An exposed isoleucine, with a tyrosine and a histidine nearby, marks the binding site on this polymer-forming cytoskeletal protein from Fusobacterium.

Target: MAVFSRNDKATDTNFSGKEITNIASESEVKGDFKIAGNLQVDGKVSGKIYCNSEVVLSKTSVCDGSIIARKITVQGKYTGHLEADYIELIDNCVVSGEIISNRILMKEGVIFEGTSKHREAFLPDKNIILEIEKKK

Starting binder, a nanobody: QVQLQESGGGLVQPGGSLRLSCTASESLDDIAYAGWYRQISGKERELVARIFIVGGDTDYSDSVKGRFTITRDNTKNTVYLQMNSLKRGDTAVYYCNALVEGPDPYENIWGQGTQVTVSS

This is the structural model for those sequences.
């Protein structure tokens, strides 16, 4: 049995000590999911996801439906509703639909088509308000 | 349609304790998360605590961490906020909140609020 040593700087998957559910890249799954812990999606998921921690839609993912979590990171293709305290759109991801969050990070090169709404301050982070108003 | 009813507010001296209750009109199993916000007079409503219904994971604002504990009882469709070591700065109207399925496809539901007053 080989043991691999990896530097995982390339992923933003430092989940907070909770178990990880992983949907592999060749998988296609439909349904309603209630995940106690972290979720990483490398494959195709359609449906409703309630996750009590962090969701990563990796670069190979193609997902549609709705996701509610503490944090959502999108690197793949997503259509539908995303709702979390923190949402990160990175790695040239493609997102279509509705985002509801306290704080959004969008890296250069992402494609977003749809609406983004600020949710009432679940975590009082004045930096998000200042970025919206920084504006002048 | 889910409705939330708070109870347990009142007058307490500094250093004292109170327990707030929030009862949902429907099963908690169909709610993504529930929590407590507060509004201190003259300020915007702020998060106090949240509990995810699946798995029971919790969040607390920095101002209450270590003093407040959020818990749930699914058999009573009730979420509790145990508030210990209360300070005058905790005086506020406390609102229960839940995130439920709705037309968009989720919506926040709020209770009417309960007053907590910390005063000697």
């Amino acid at each position: 049995m080989a043991v691999f040593s990896r530097n995982d700087k390339a992923t933003d998957t430092n989940f907070s000590g909770k178990e990880i559910t992983n949907i592999a890249s060749e998988s296609e799954v439909k349904g309603d999911f209630k995940i106690a812990g972290n979720l990483q999606v490398d494959g195709k998921v359609s449906g409703k996801i309630y996750c009590n921690s962090e969701v990563v839609l990796s670069k190979t993912s193609v997902c549609d439906g709705s996701i509610i979590a503490r944090k959502i990171t999108v690197q793949g293709k997503y259509t539908g509703h995303l709702e979390a305290d923190y949402i990160e759109l990175i790695d040239n991801c493609v997102v279509s639909g509705e985002i509801i969050s306290n704080r959004i990070l969008m890296k250069e090169g992402v494609i977003f088509e749809g609406t983004s709404k600020h949710r009432e301050a679940f975590l009082p982070d004045k930096n998000i308000i200042l970025e919206i108003e920084k504006k002048k | 349609q889910v409705q939330l009813q708070e109870s347990g507010g009142g007058l307490v001296q500094p250093g004292g304790s109170l327990r707030l209750s929030c009862t949902a009109s429907e099963s908690l199993d169909d709610i993504a998360y529930a929590g407590w916000y507060r509004q201190i007079s003259g300020k915007e409503r702020e998060l106090v605590a949240r509990i995810f219904i699946v798995g029971g994971d919790t969040d607390y604002s920095d101002s209450v961490k270590g003093r407040f504990t959020i818990t749930r009882d699914n058999t009573k469709n009730t979420v509790y906020l145990q508030m210990n070591s209360l300070k005058r700065g905790d005086t506020a109207v406390y609102y229960c909140n839940a995130l439920v399925e709705g037309p968009d496809p989720y919506e926040n539901i709020w209770g009417q609020g309960t007053q907590v007053t910390v005063s000697s």

Every structure and binding outcome here is computed rather than measured. Numbering runs sequentially along each chain, not by an antibody scheme. Each step makes one or more swaps in the current lead, the best binder so far.

Q: G55, in the binder's CDR2 loop, only grazes target A36 and N52. Is the G55F version a better binder?

A: No, it is predicted to be poorer, and the starting design stays. No reliable pose emerges; a phenyl ring may not fit where glycine does.

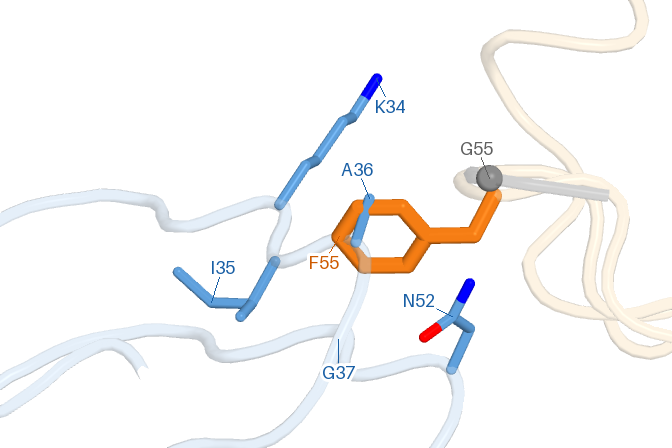
G55F overlaid on the earlier pose near target A36 and N52, with the old residue gray, the new one orange and the target's blue. In every panel, a dashed line is a polar contact in that particular model; a bond that most other predictions lack is treated as absent in the text.

Q: Y33 in CDR1 rests on target I68 and hydrogen-bonds to R119. With Y33F, does the binder hold on any differently?

A: Yes, it is predicted to hold on better and becomes the current lead. F33 packs against both I68 and R119, suggesting that the ring suffices here, although binder A32, F52 and V54 lose some packing.

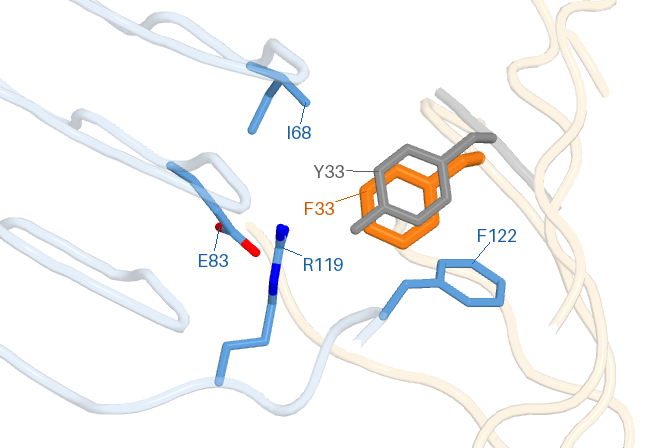
Y33F beside target I68 and R119.

Q: Y106 in CDR3 nestles among target Y50, I68 and H81 and hydrogen-bonds to S66. Is Y106W tighter or looser?

A: Far looser, by prediction, so it is dropped. Its pose is uncertain, but tryptophan's double ring may be too bulky for this spot.

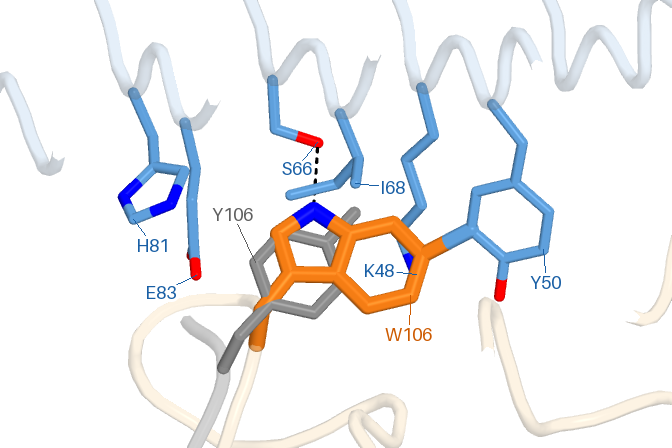
Y106W among target Y50, S66, I68 and H81.

Q: D30 in CDR1 has no steady partner on the target. Before D30K goes on the order sheet, does it hurt binding?

A: Yes, predicted binding suffers badly, and D30 stays. No dependable pose results. The new positive charge may be unwelcome at a site rich in lysine and arginine.

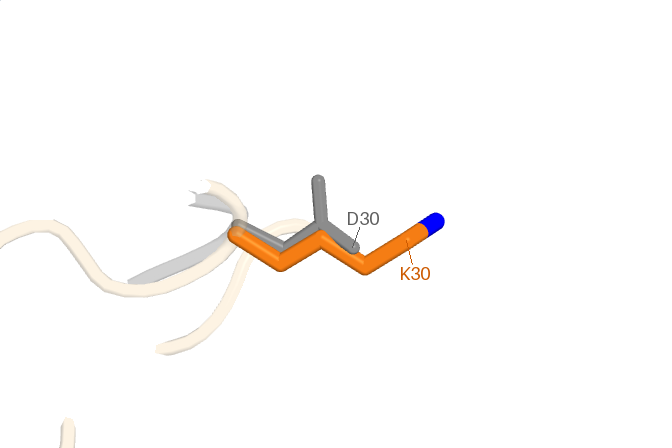
D30K overlaid on the earlier pose, with no target residue close enough to draw.

Q: R50 in CDR2 forms a salt bridge with target D85 and touches F122, close to the like charges of R70 and R119. Binder L99 in CDR3 lies against target I68 and E83. Would R50M with L99Q strengthen the grip?

A: No, the modelled grip weakens greatly, and neither swap is kept. The pose is unresolved. Removing the salt bridge or putting a polar group against I68 could each be responsible.

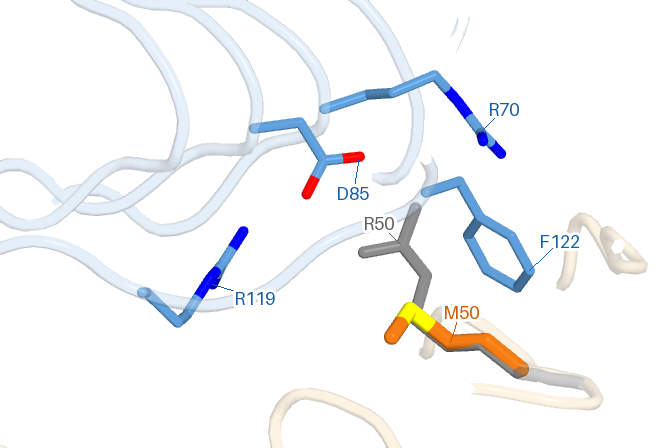
R50M overlaid on the earlier pose near target R70, D85, R119 and F122.

Q: A32 in CDR1 just brushes target I68, while binder Y106 sits among target Y50, I68 and H81 and hydrogen-bonds to S66. Would A32P with Y106F make binding worse or better?

A: Far better in the prediction, and both join F33 in the current lead. P32 presses on target Y50 and I68, and F106 keeps its neighbours without the hydrogen bond. Binder D30 gains a salt bridge to target K34, while packing on target R119 and E83 is lost. Proline may stiffen CDR1 and phenylalanine may suit the largely nonpolar patch, but their contributions cannot be separated.

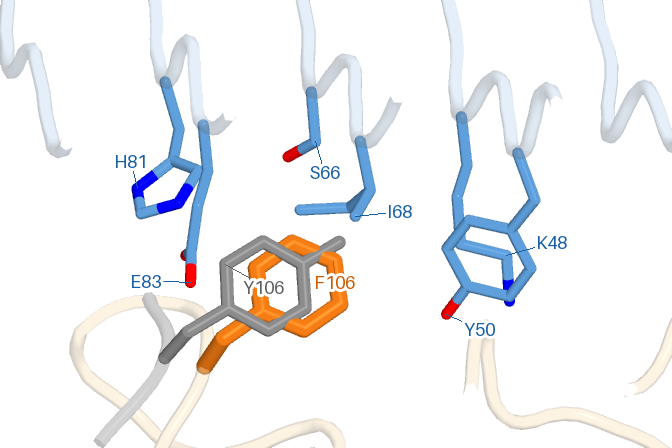
Y106F among target Y50, S66, I68 and H81.

Q: V100 in CDR3 makes no lasting target contact. Is the V100A version a better binder?

A: No, it is computed to be much poorer and is discarded. Alanine makes no steady contact either, but the pose shifts: binder L47 leaves target E120 and A121, and binder F33 meets target F122 as D59 loses it. Valine may support the loop from within.

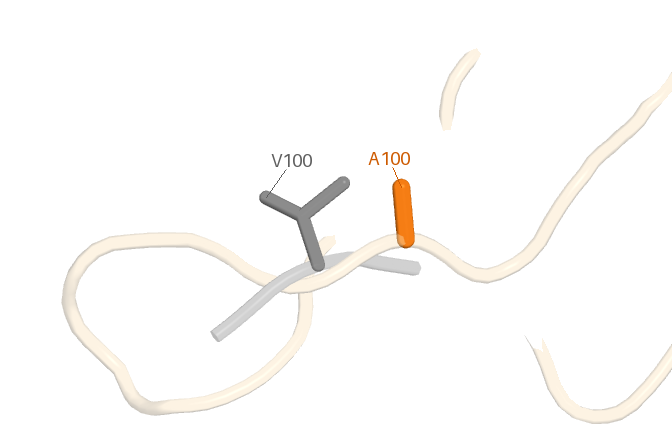
V100A, with no target residue close enough to draw.

Q: Binder D30 now pairs with target K34. If we swap in D30K here, does the hold change?

A: Yes, the binder is predicted to lose much of its hold, so D30 remains. No clear pose appears; lysine would plausibly turn attraction to K34 into repulsion.

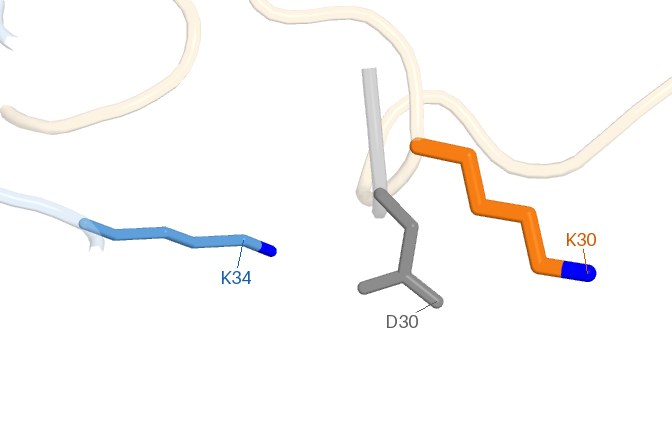
D30K beside target K34.

Q: D59 in CDR2 forms a salt bridge with target R70 and touches F122, near the like-charged D85. Is D59L tighter or looser?

A: Much looser in the model, and it is set aside. There is no trustworthy pose, but pairing with R70 probably outweighs any repulsion from D85.

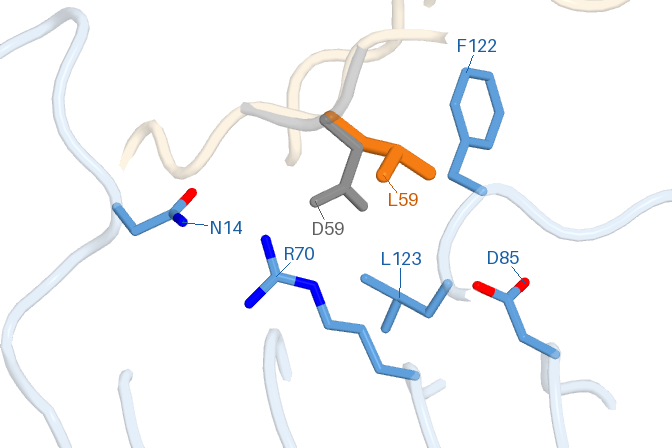
D59L overlaid on the earlier pose near target R70, D85 and F122.

Q: D29 in CDR1 makes a backbone hydrogen bond with target K34, and P105 in CDR3 leans on target H81. Does D29I with P105D hurt binding?

A: Yes, computed binding suffers severely, and both are dropped. With the pose unsettled, neither can be singled out. Either swap could disturb its loop's shape or charge.

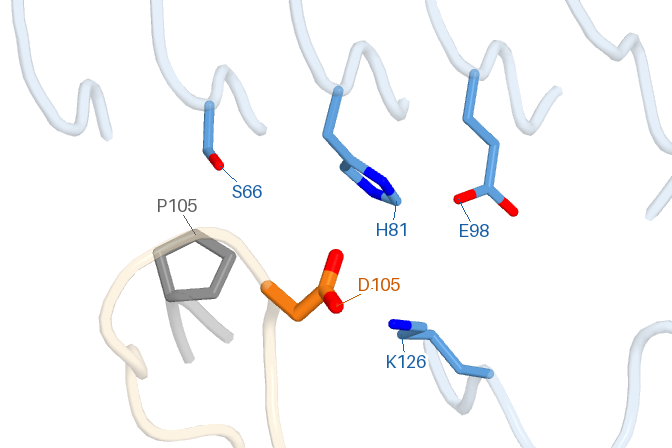
P105D near target S66, H81 and E98.

Q: Binder F33 now rests only on target I68. Would F33Y strengthen the grip?

A: Yes, predicted binding strengthens, and the current lead now carries Y33 with P32 and F106. Y33 also rests on I68, without its former bond to R119, and binder D57 loses contact with target N52. These contacts do not explain the gain; the preference may depend on the swaps made in between.

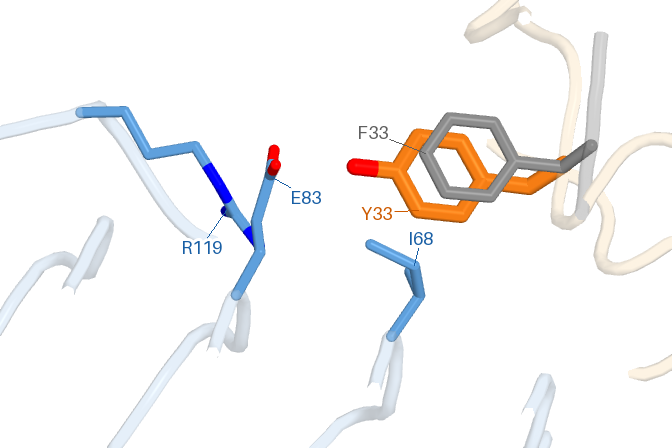
F33Y near target I68, E83 and R119.

Q: Binder R50 still pairs with target D85 and touches F122. Hypothetically, would R50L alone make binding worse or better?

A: Far worse, as modelled, so R50 stays. Leucine keeps the F122 contact, joined by binder Y33, but loses the salt bridge, while binder L47 and V54 shed some packing. Pairing with D85 seems valuable despite the target's nearby arginines.

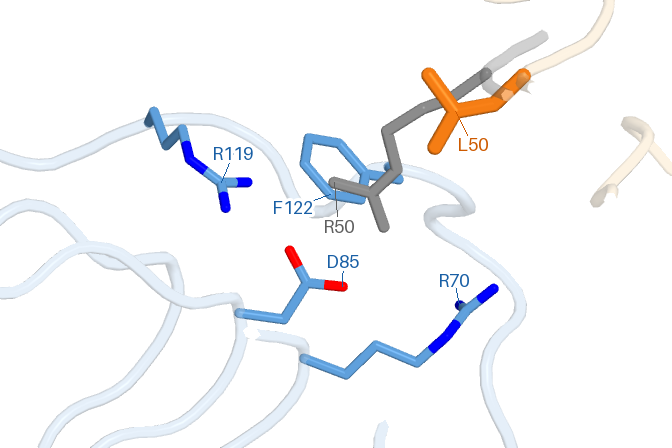
R50L among target R70, D85, R119 and F122.

Q: T58 in CDR2 only skims target R70. Is the T58V version a better binder?

A: No, the two are predicted to be on par, and the current lead stands. Valine skims R70 too, although binder E101 loses its hydrogen bond to target Y50. A similarly sized side chain seems tolerable at this margin.

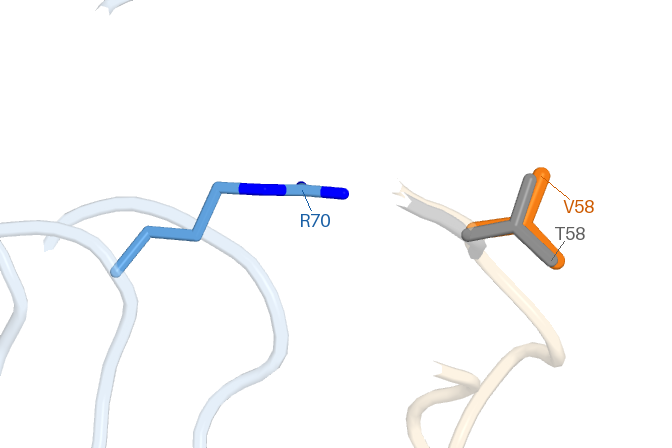
T58V beside target R70.

Q: Binder D30 retains its salt bridge to target K34. With D30L, does the binder hold on any differently?

A: Yes, its expected hold falls sharply, and the swap is rejected. Leucine merely grazes target Y50, and binder D59 comes close to the like-charged target D85. The missing salt bridge is the likely cost.

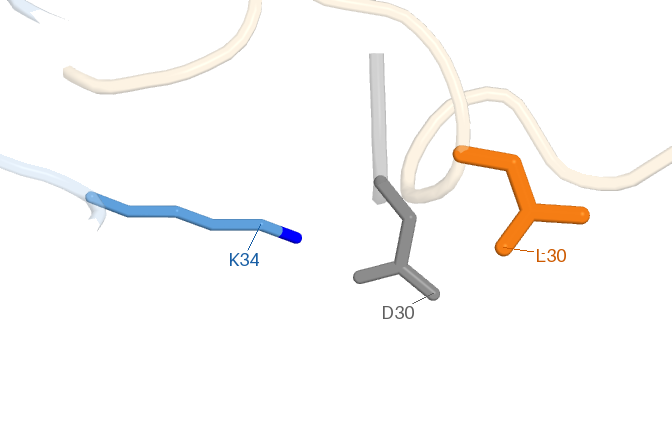
D30L beside target K34.

Q: E101 in CDR3 lies along target K48, pairs with its charge and hydrogen-bonds to Y50. Is E101Y tighter or looser?

A: Far looser by computation, so E101 remains. No firm pose emerges. Tyrosine cannot supply the negative charge that K48 presumably favors.

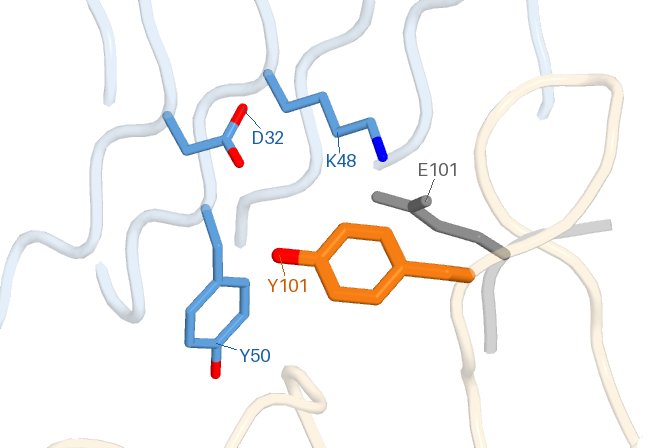
E101Y near target D32, K48 and Y50.

Q: Binder D30 offers target K34 an opposite charge. Before we order D30M, does it hurt binding?

A: Yes, predicted binding suffers, and D30 is kept. Methionine packs along K34, which may explain why it costs less than leucine while still falling short of aspartate.

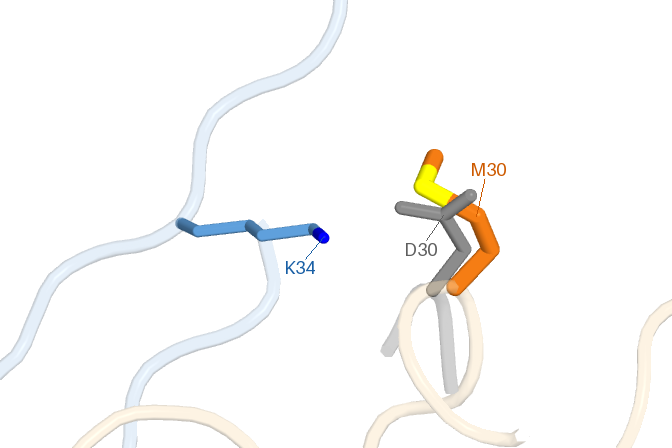
D30M beside target K34.

Q: I31 in CDR1 hardly reaches target Y50. Would I31Y strengthen the grip?

A: No, the modelled grip weakens, and I31 stays. Tyrosine makes the same faint contact, so the interface offers no clear explanation.

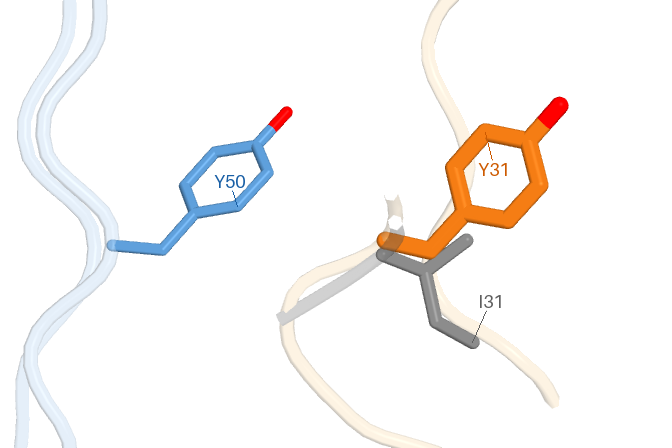
I31Y near target Y50.

Q: V54 in CDR2 lies against target K34, I35 and A36, with a backbone hydrogen bond to N52. Would V54Y make binding worse or better?

A: Neither, by prediction, and V54 stays. Tyrosine keeps those contacts. Binder D30 gains a backbone hydrogen bond to target Y50, and binder D57 trades its salt bridge with target R70 for a hydrogen bond to N52. These changes may cancel out.

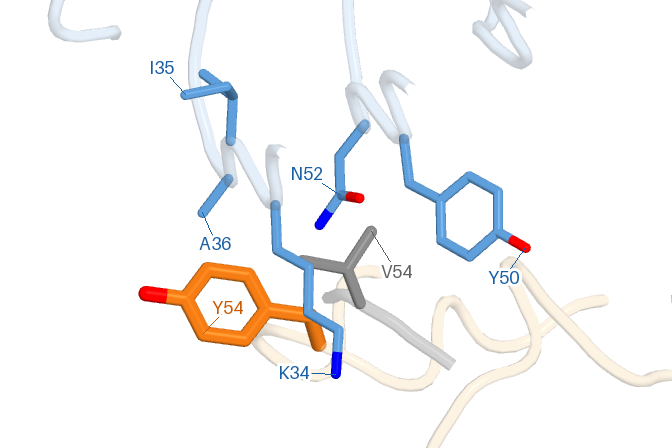
V54Y beside target K34, I35, A36 and N52.

The best design overall differs from the start by A32P and Y106F, and is predicted to bind far better, with a confidently modelled interface.

Final binder: QVQLQESGGGLVQPGGSLRLSCTASESLDDIPYAGWYRQISGKERELVARIFIVGGDTDYSDSVKGRFTITRDNTKNTVYLQMNSLKRGDTAVYYCNALVEGPDPFENIWGQGTQVTVSS

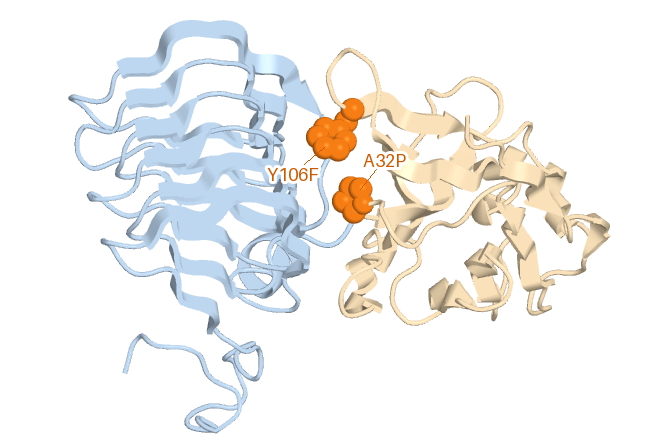
The final complex, with the target pale blue, the binder pale orange and the side chains from A32P and Y106F as orange spheres.

The predictions favor a binder that covers target I68 and neighbouring Y50 and H81 with compact rings and nonpolar side chains: P32, Y33, L99, P105 and F106. Position 106 suits a single ring rather than tryptophan, while the choice of tyrosine or phenylalanine at 33 depends on context.

Around that patch, they favor matched charges: binder D30 with target K34, E101 with K48, R50 with D85, and D57 and D59 with R70. Binder L47, F52 and V54 add packing, and tyrosine at 54 or valine at 58 is tolerated without gain. The swaps to avoid are those that remove or reverse the charge at binder positions 30, 50, 59 or 101, put an aromatic ring at 31 or 55, or trim V100, which seems to matter even without a steady contact on the target.